Interviewer: What is the target, and where is the site?

Designer: It is 50S ribosomal protein L22, part of the large ribosomal subunit, from an unclassified Mycoplasmatales organism. The site is mostly helical, with a short loop. All structures and binding effects here are a model's plausible guesses, not measurements.

Interviewer: The target reads: MESIIIKSSQIAISPQKLNLVAEIVRSTKEKGLYHSLKILSFLPKKGGRILFKLLQGVTKSLEKQKIENVYLRKIEINQGKVQKNIMYRAKGRADKIRKRYSLVKLYLTYA

The starting nanobody reads: QVQLQESGGGLVQPGGSLRLSCAASGTDKLSFFMGWYRQAPGKERELVASIDVYDDTDYAESVEGRFTISRDNVKNTLYLQMNSLKPEDTAMYYCRDYYRNSWGQGTQVTVSS

Predicted starting complex, target first:
Amino acid sequence: MESIIIKSSQIAISPQKLNLVAEIVRSTKEKGLYHSLKILSFLPKKGGRILFKLLQGVTKSLEKQKIENVYLRKIEINQGKVQKNIMYRAKGRADKIRKRYSLVKLYLTYA
Amino acid sequence: QVQLQESGGGLVQPGGSLRLSCAASGTDKLSFFMGWYRQAPGKERELVASIDVYDDTDYAESVEGRFTISRDNVKNTLYLQMNSLKPEDTAMYYCRDYYRNSWGQGTQVTVSS
């Protein structure tokens, strides 16, 4: 059994929001990567499209393997960078806006 | 086994247009993640365009603005509209179903002055 680990760059979504979507995928991982992609494609959430696109990129790299033989075994979501921005509002007020990023690791195996 | 069948290739002058089609044989549907690749003699096969379930498209830099990938769900057919063709576009063009990792046998496009 061969395994592959894919690491993402910084993804512009909070880990909390992304992890909610990841839990849906974790509950169905035993049905294979194609099933995981199908479920993600029907989710109306930003995290759904983000994870779909990440896994889609993996399928483009799998030239020698059929997607139905590939299983997504684990999804790790960790906090990435936190970007602080200043937004000027009316009447001279300034607010700090924090933008949180996520780091994703995908663990895949071939059946 | 289900086969992908490309059509619409041919000989065309520079600046001309062609539309390629890709259909699955029998009653099988094209998957929700499809692409077009091409291979010129002596070169590696390269991605030309892809389209996913969100209708998000990705294009090779060399064809962006000239080629358009699209899908007709009623006809179960993938298309590649090729405009402003150049001699560099001469290649065998292949349809790919990413989730089944299936390829068609290809259709030849030749652009010559």

Numbering runs sequentially along each chain, and substitutions are always the nanobody's. What does Arg96 to Tyr, in CDR3, do?

Designer: Arg96 has no dependable contacts, since the starting design cannot be placed confidently. Predicted affinity is lower. The mutant is also unplaced, leaving the cause unclear.

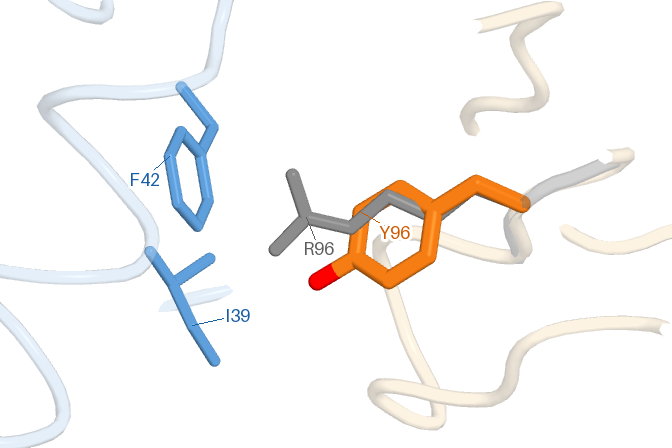
Arg96 to Tyr near target Ile39 and Phe42, with the old side chain gray, the new orange and the target blue. These views use one predicted model apiece and draw its polar contacts as dashes; the text goes by what most predictions agree on, which may be fewer bonds.

Interviewer: And Tyr54 to Phe, in CDR2?

Designer: Tyr54 likewise has no known partners. The predicted effect is about neutral and the placement remains uncertain, so the starting design stays the incumbent.

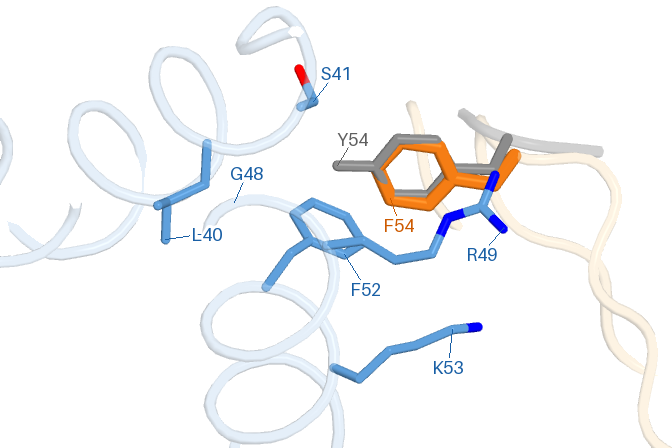
Tyr54 to Phe near target Arg49, Phe52 and Lys53.

Interviewer: What about Arg96 to Lys with Tyr99 to Phe?

Designer: Neither CDR3 residue has established contacts. Predicted affinity rises, making this the incumbent. A credible complex appears: Lys96 hydrogen-bonds to target Tyr34, while Phe99 rests against target Leu37, Lys38, Ser41 and Phe52. That largely nonpolar patch may suit a ring without a hydroxyl, though either substitution could be responsible.

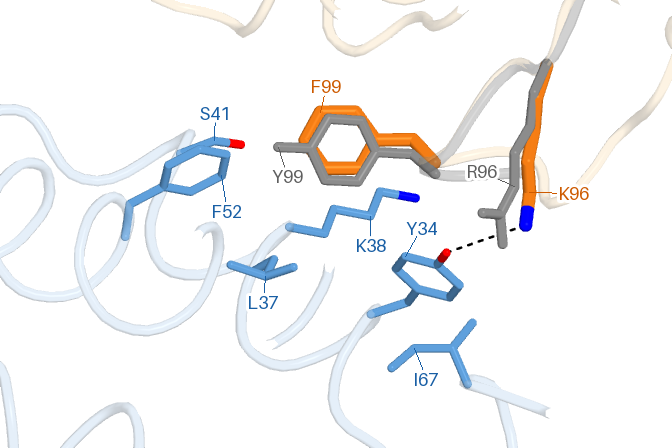
Arg96 to Lys and Tyr99 to Phe beside target Tyr34, Leu37 and Phe52.

Interviewer: Suppose Lys96 becomes Met.

Designer: That replaces the hydrogen-bond partner of target Tyr34. The predicted effect is negative, and the placement becomes unreliable. Methionine has similar reach but no amine, so that bond probably matters.

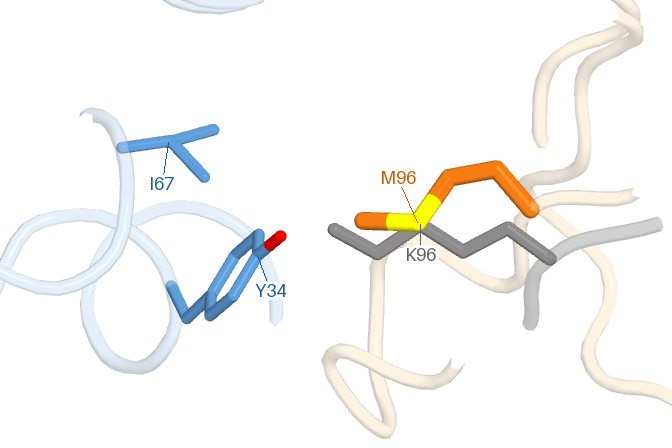
Lys96 to Met near target Tyr34 and Ile67.

Interviewer: How about Phe33 to Trp, Asp52 to Gly, Tyr54 to Arg and Phe99 to Ile?

Designer: On the target, Phe33 touches Phe52 and Gln56, Asp52 bonds with Lys53 and Gln56, Tyr54 covers Arg49, Phe52 and Lys53, and Phe99 occupies the Leu37 patch. Predicted affinity is far lower, with no convincing complex. Trading an acid away and adding arginine beside basic residues plausibly hurts, but blame cannot be divided.

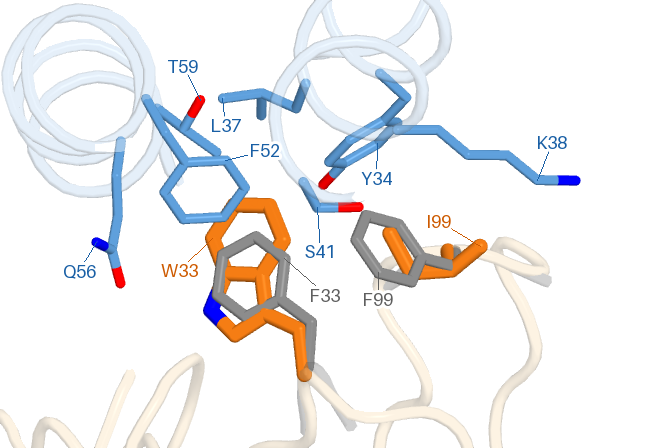
Phe33 to Trp and Phe99 to Ile, overlaid on the earlier complex near target Leu37, Phe52 and Gln56.

Interviewer: And Phe99 to Trp alone?

Designer: Phe99 lies against target Leu37, Lys38, Ser41 and Phe52. Predicted affinity falls and the docking turns uncertain. The larger indole may not fit.

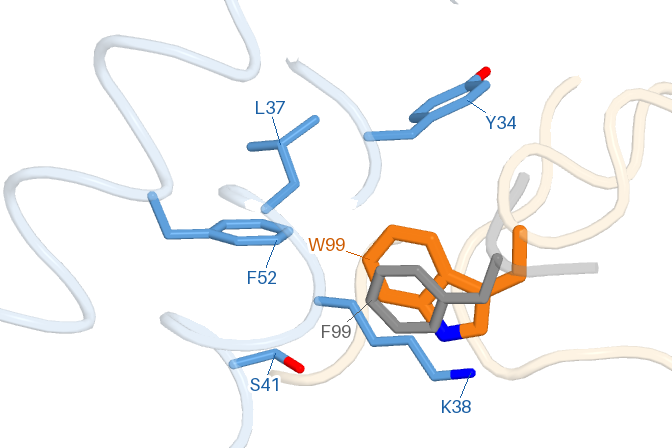
Phe99 to Trp beside target Leu37, Lys38 and Phe52.

Interviewer: Take Phe32 to Leu, Phe33 to Leu, Asp52 to Asn and Tyr54 to Phe.

Designer: Phe32, in CDR1, has no stable partner; the others gather around target Phe52, Lys53 and Gln56. The predicted effect is positive, and all four carry forward. The nanobody shifts, setting Leu32 against target Leu37, Lys38 and Phe52, and Leu33 against target Gln56, Thr59 and Lys60. Asn52 gives up the salt bridge but still hydrogen-bonds to target Gln56, while Phe54 covers target Ser41, Arg49 and Phe52. Smaller CDR1 side chains may seat better, though no substitution is isolated.

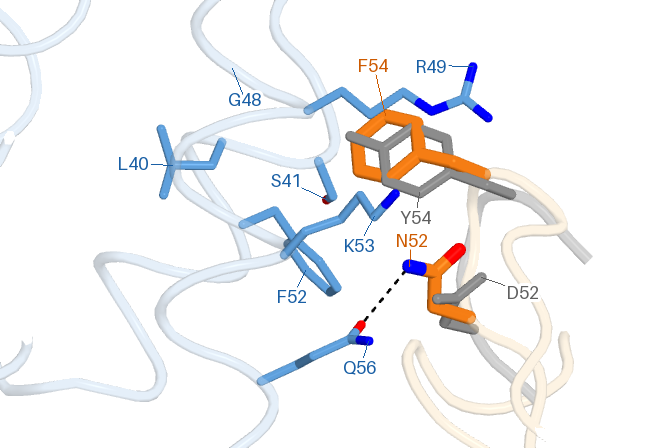
Tyr54 to Phe and Asp52 to Asn beside target Arg49, Phe52 and Gln56.

Interviewer: What happens with Tyr98 to His?

Designer: Tyr98, in CDR3, leans on target Lys60. This mutant has lower predicted affinity. Histidine only grazes target Thr59, so its smaller, polar ring probably provides less nonpolar contact.

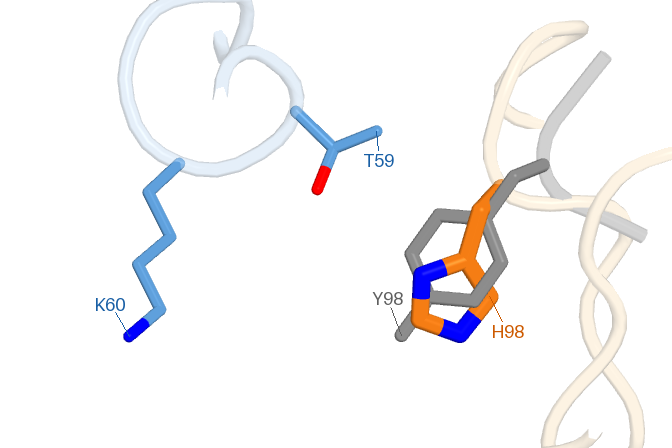
Tyr98 to His near target Thr59 and Lys60.

Interviewer: And Phe54 to Tyr with Phe99 to Tyr?

Designer: Phe54 covers target Ser41, Arg49 and Phe52; Phe99 now meets target Tyr34, Leu37 and Thr59. The predicted effect is negative. Tyr54 keeps those partners and adds a hydrogen bond to the backbone of target Leu40, but Tyr99 touches just target Tyr34 and Ile67. Displacement from target Leu37 may outweigh the new bond.

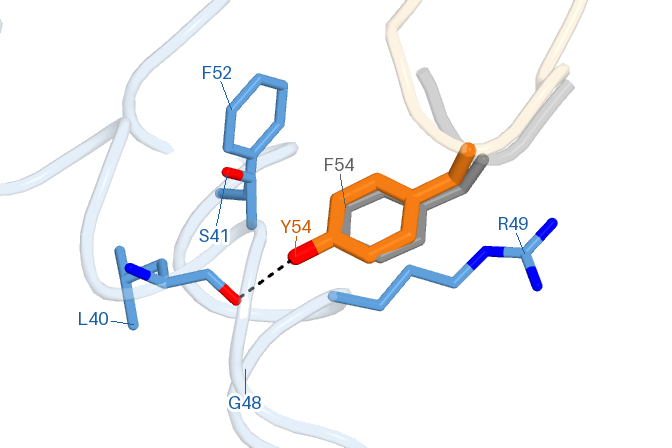
Phe54 to Tyr beside target Leu40, Ser41 and Phe52.

Interviewer: What of Ser31 to Leu, in CDR1?

Designer: Ser31 makes no lasting target contact. Predicted affinity is higher, giving a new incumbent. Leu31 makes none either, but its neighbor Leu30 gains target Lys38 and Phe42, and Leu32 gains target Tyr34. The benefit seems indirect, perhaps through loop shape.

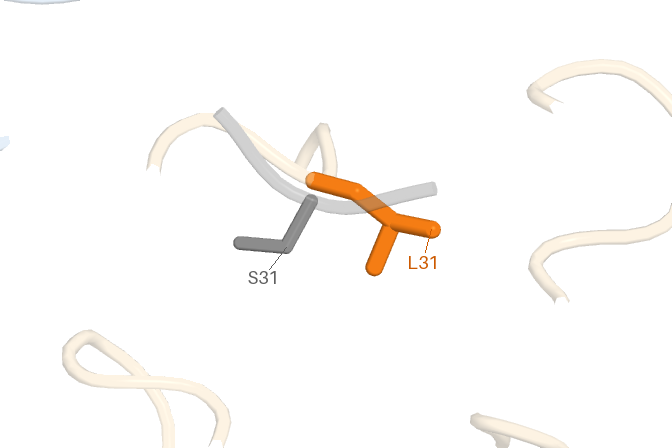
Ser31 to Leu, with no target residue close enough to draw.

Interviewer: Consider Met34 to Leu with Ser50 to Gly.

Designer: The nanobody's Met34 stays off the target, while Ser50 hydrogen-bonds to target Lys60. The predicted effect is strongly negative. Neither new residue holds a contact, and Leu30 leaves target Lys38, despite some gains elsewhere. The missing hydroxyl or altered loop support could explain it.

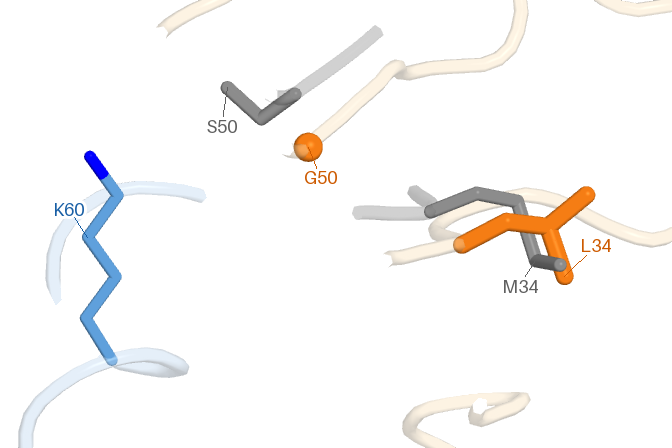
Ser50 to Gly and Met34 to Leu, with target Lys60.

Interviewer: How do Asn52 to Leu and Asp56 to Ser fare?

Designer: Asn52 touches target Phe52 and bonds to target Gln56; Asp56 forms salt bridges with target Arg49 and Lys53. Predicted affinity drops sharply, and no trustworthy complex remains. Leucine cannot hydrogen-bond through its side chain and serine has no charge, so CDR2 likely loses both polar anchors.

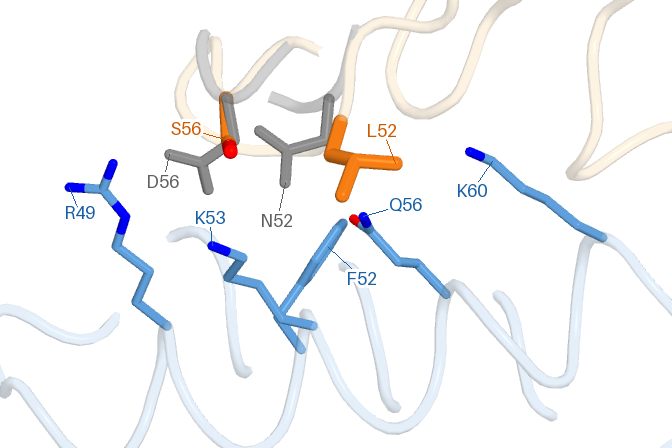
Asn52 to Leu and Asp56 to Ser, overlaid on the earlier complex near target Arg49, Lys53 and Gln56.

Interviewer: And Lys29 to Met with Asn52 to Tyr?

Designer: Lys29 rests on target Tyr34, and Asn52 sits by target Phe52 and Gln56. Predicted affinity is much lower, without a reliable placement. Tyrosine may be too bulky to reproduce asparagine's bond, although Met29 could contribute.

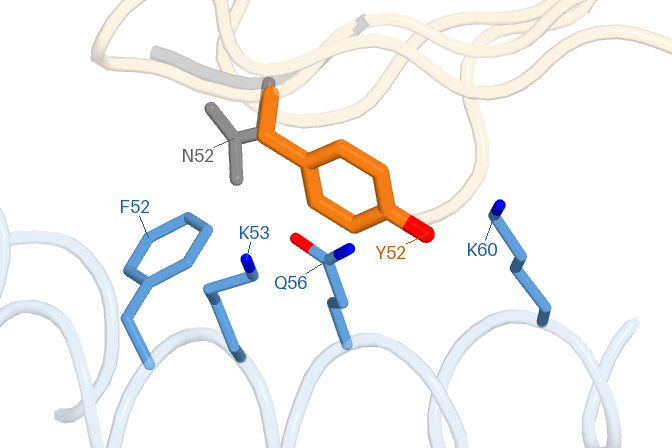
Asn52 to Tyr, overlaid on the earlier complex near target Phe52 and Gln56.

Interviewer: What does Tyr98 to Ile do?

Designer: Tyr98 still lies against target Lys60. The predicted effect is positive, and this mutant becomes the incumbent. Ile98 contacts target Thr59 instead. Phe99 trades target Leu33 and Ile67 for target Phe52, and Asn101 hydrogen-bonds to the backbone of target Glu63. A compact nonpolar side chain apparently lets CDR3 settle where polar histidine does not.

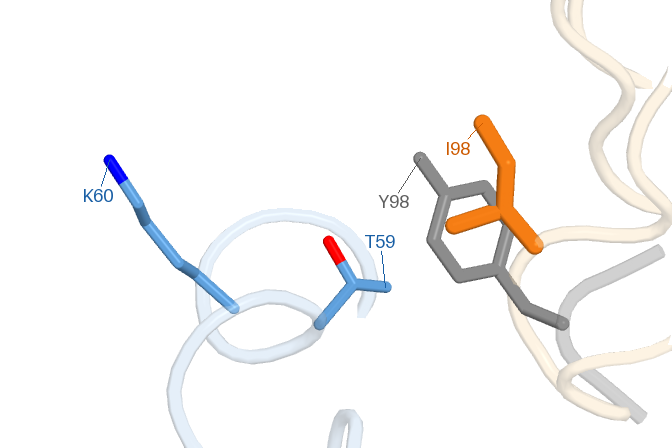
Tyr98 to Ile near target Thr59 and Lys60.

Interviewer: How about Asp28 to Lys and Leu32 to Gly?

Designer: Asp28 forms a salt bridge with target Lys38, and Leu32 nestles among target Tyr34, Leu37, Lys38 and Phe52. There is a large negative predicted effect, and the binding position becomes doubtful. Charge repulsion and an emptied hydrophobic patch are both plausible causes.

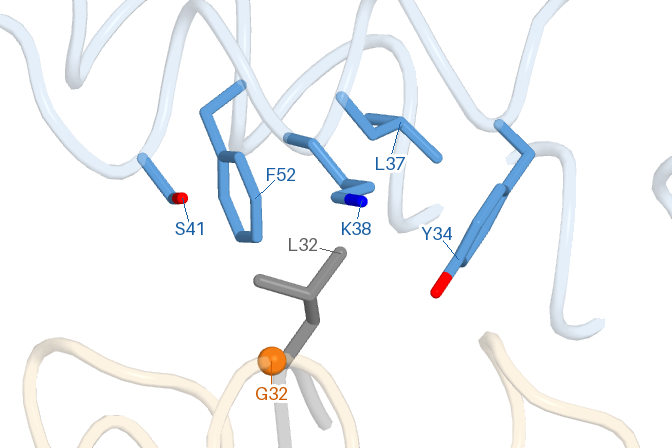
Leu32 to Gly beside target Tyr34, Leu37, Lys38 and Phe52.

Interviewer: And Leu32 to Ile, Ile98 to Ser, Phe99 to Leu and Arg100 to Lys?

Designer: Leu32 and Phe99 share target Tyr34, Leu37 and Phe52, Ile98 touches target Thr59, and Arg100 hydrogen-bonds to target Tyr34. Predicted affinity is far lower. Ile32 keeps only target Lys38 and Phe52, and Leu99 only target Tyr34 and Leu37. Ser98 loses contact, while Lys100 just brushes target Tyr34. The thinner packing probably adds up.

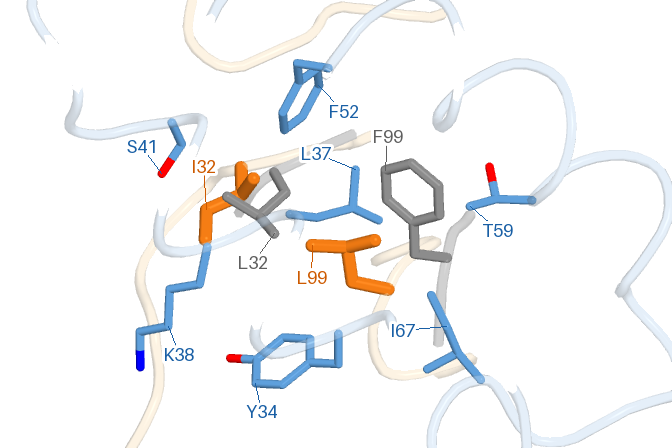
Phe99 to Leu and Leu32 to Ile beside target Tyr34, Leu37 and Phe52.

Interviewer: Which design comes out best overall?

Designer: The incumbent carrying Leu31, Leu32, Leu33, Asn52, Phe54, Lys96, Ile98 and Phe99. Its interface is modelled confidently, and its predicted affinity is far higher than the start's.

Its sequence is: QVQLQESGGGLVQPGGSLRLSCAASGTDKLLLLMGWYRQAPGKERELVASINVFDDTDYAESVEGRFTISRDNVKNTLYLQMNSLKPEDTAMYYCKDIFRNSWGQGTQVTVSS

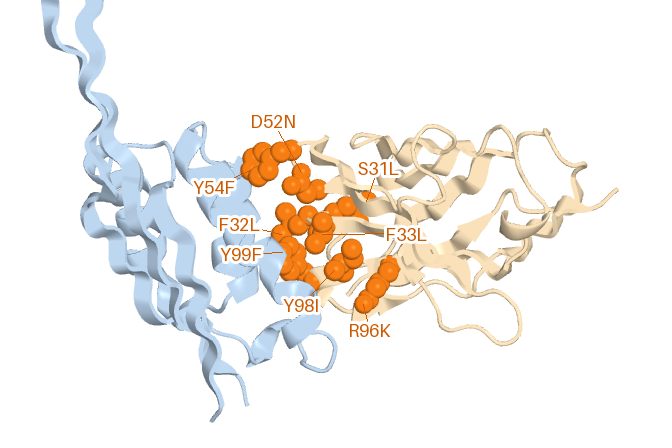
The final complex, with the target pale blue, the nanobody pale orange and changed side chains as orange spheres.

Interviewer: So what does this target want from a binder?

Designer: The predictions favor a nonpolar center, with the nanobody's Leu32 and Phe99 over target Tyr34, Leu37 and Phe52, flanked by Phe54 and compact Ile98. Around it, they favor acids facing bases: Asp28 at target Lys38, and Asp56 at target Arg49 and Lys53. Hydrogen bonds run from Asn52 to target Gln56, Arg100 to target Tyr34, and Asn101 to the target backbone around Glu63. Lys96 and Leu31 are favored too, without direct contacts in the final complex.

On the nanobody, the predictions argue against Trp at 99, His at 98 and Met at 96. Less certainly, since those substitutions come in groups, they disfavor removing the acids, putting bulk at 52 or shrinking the central nonpolar side chains.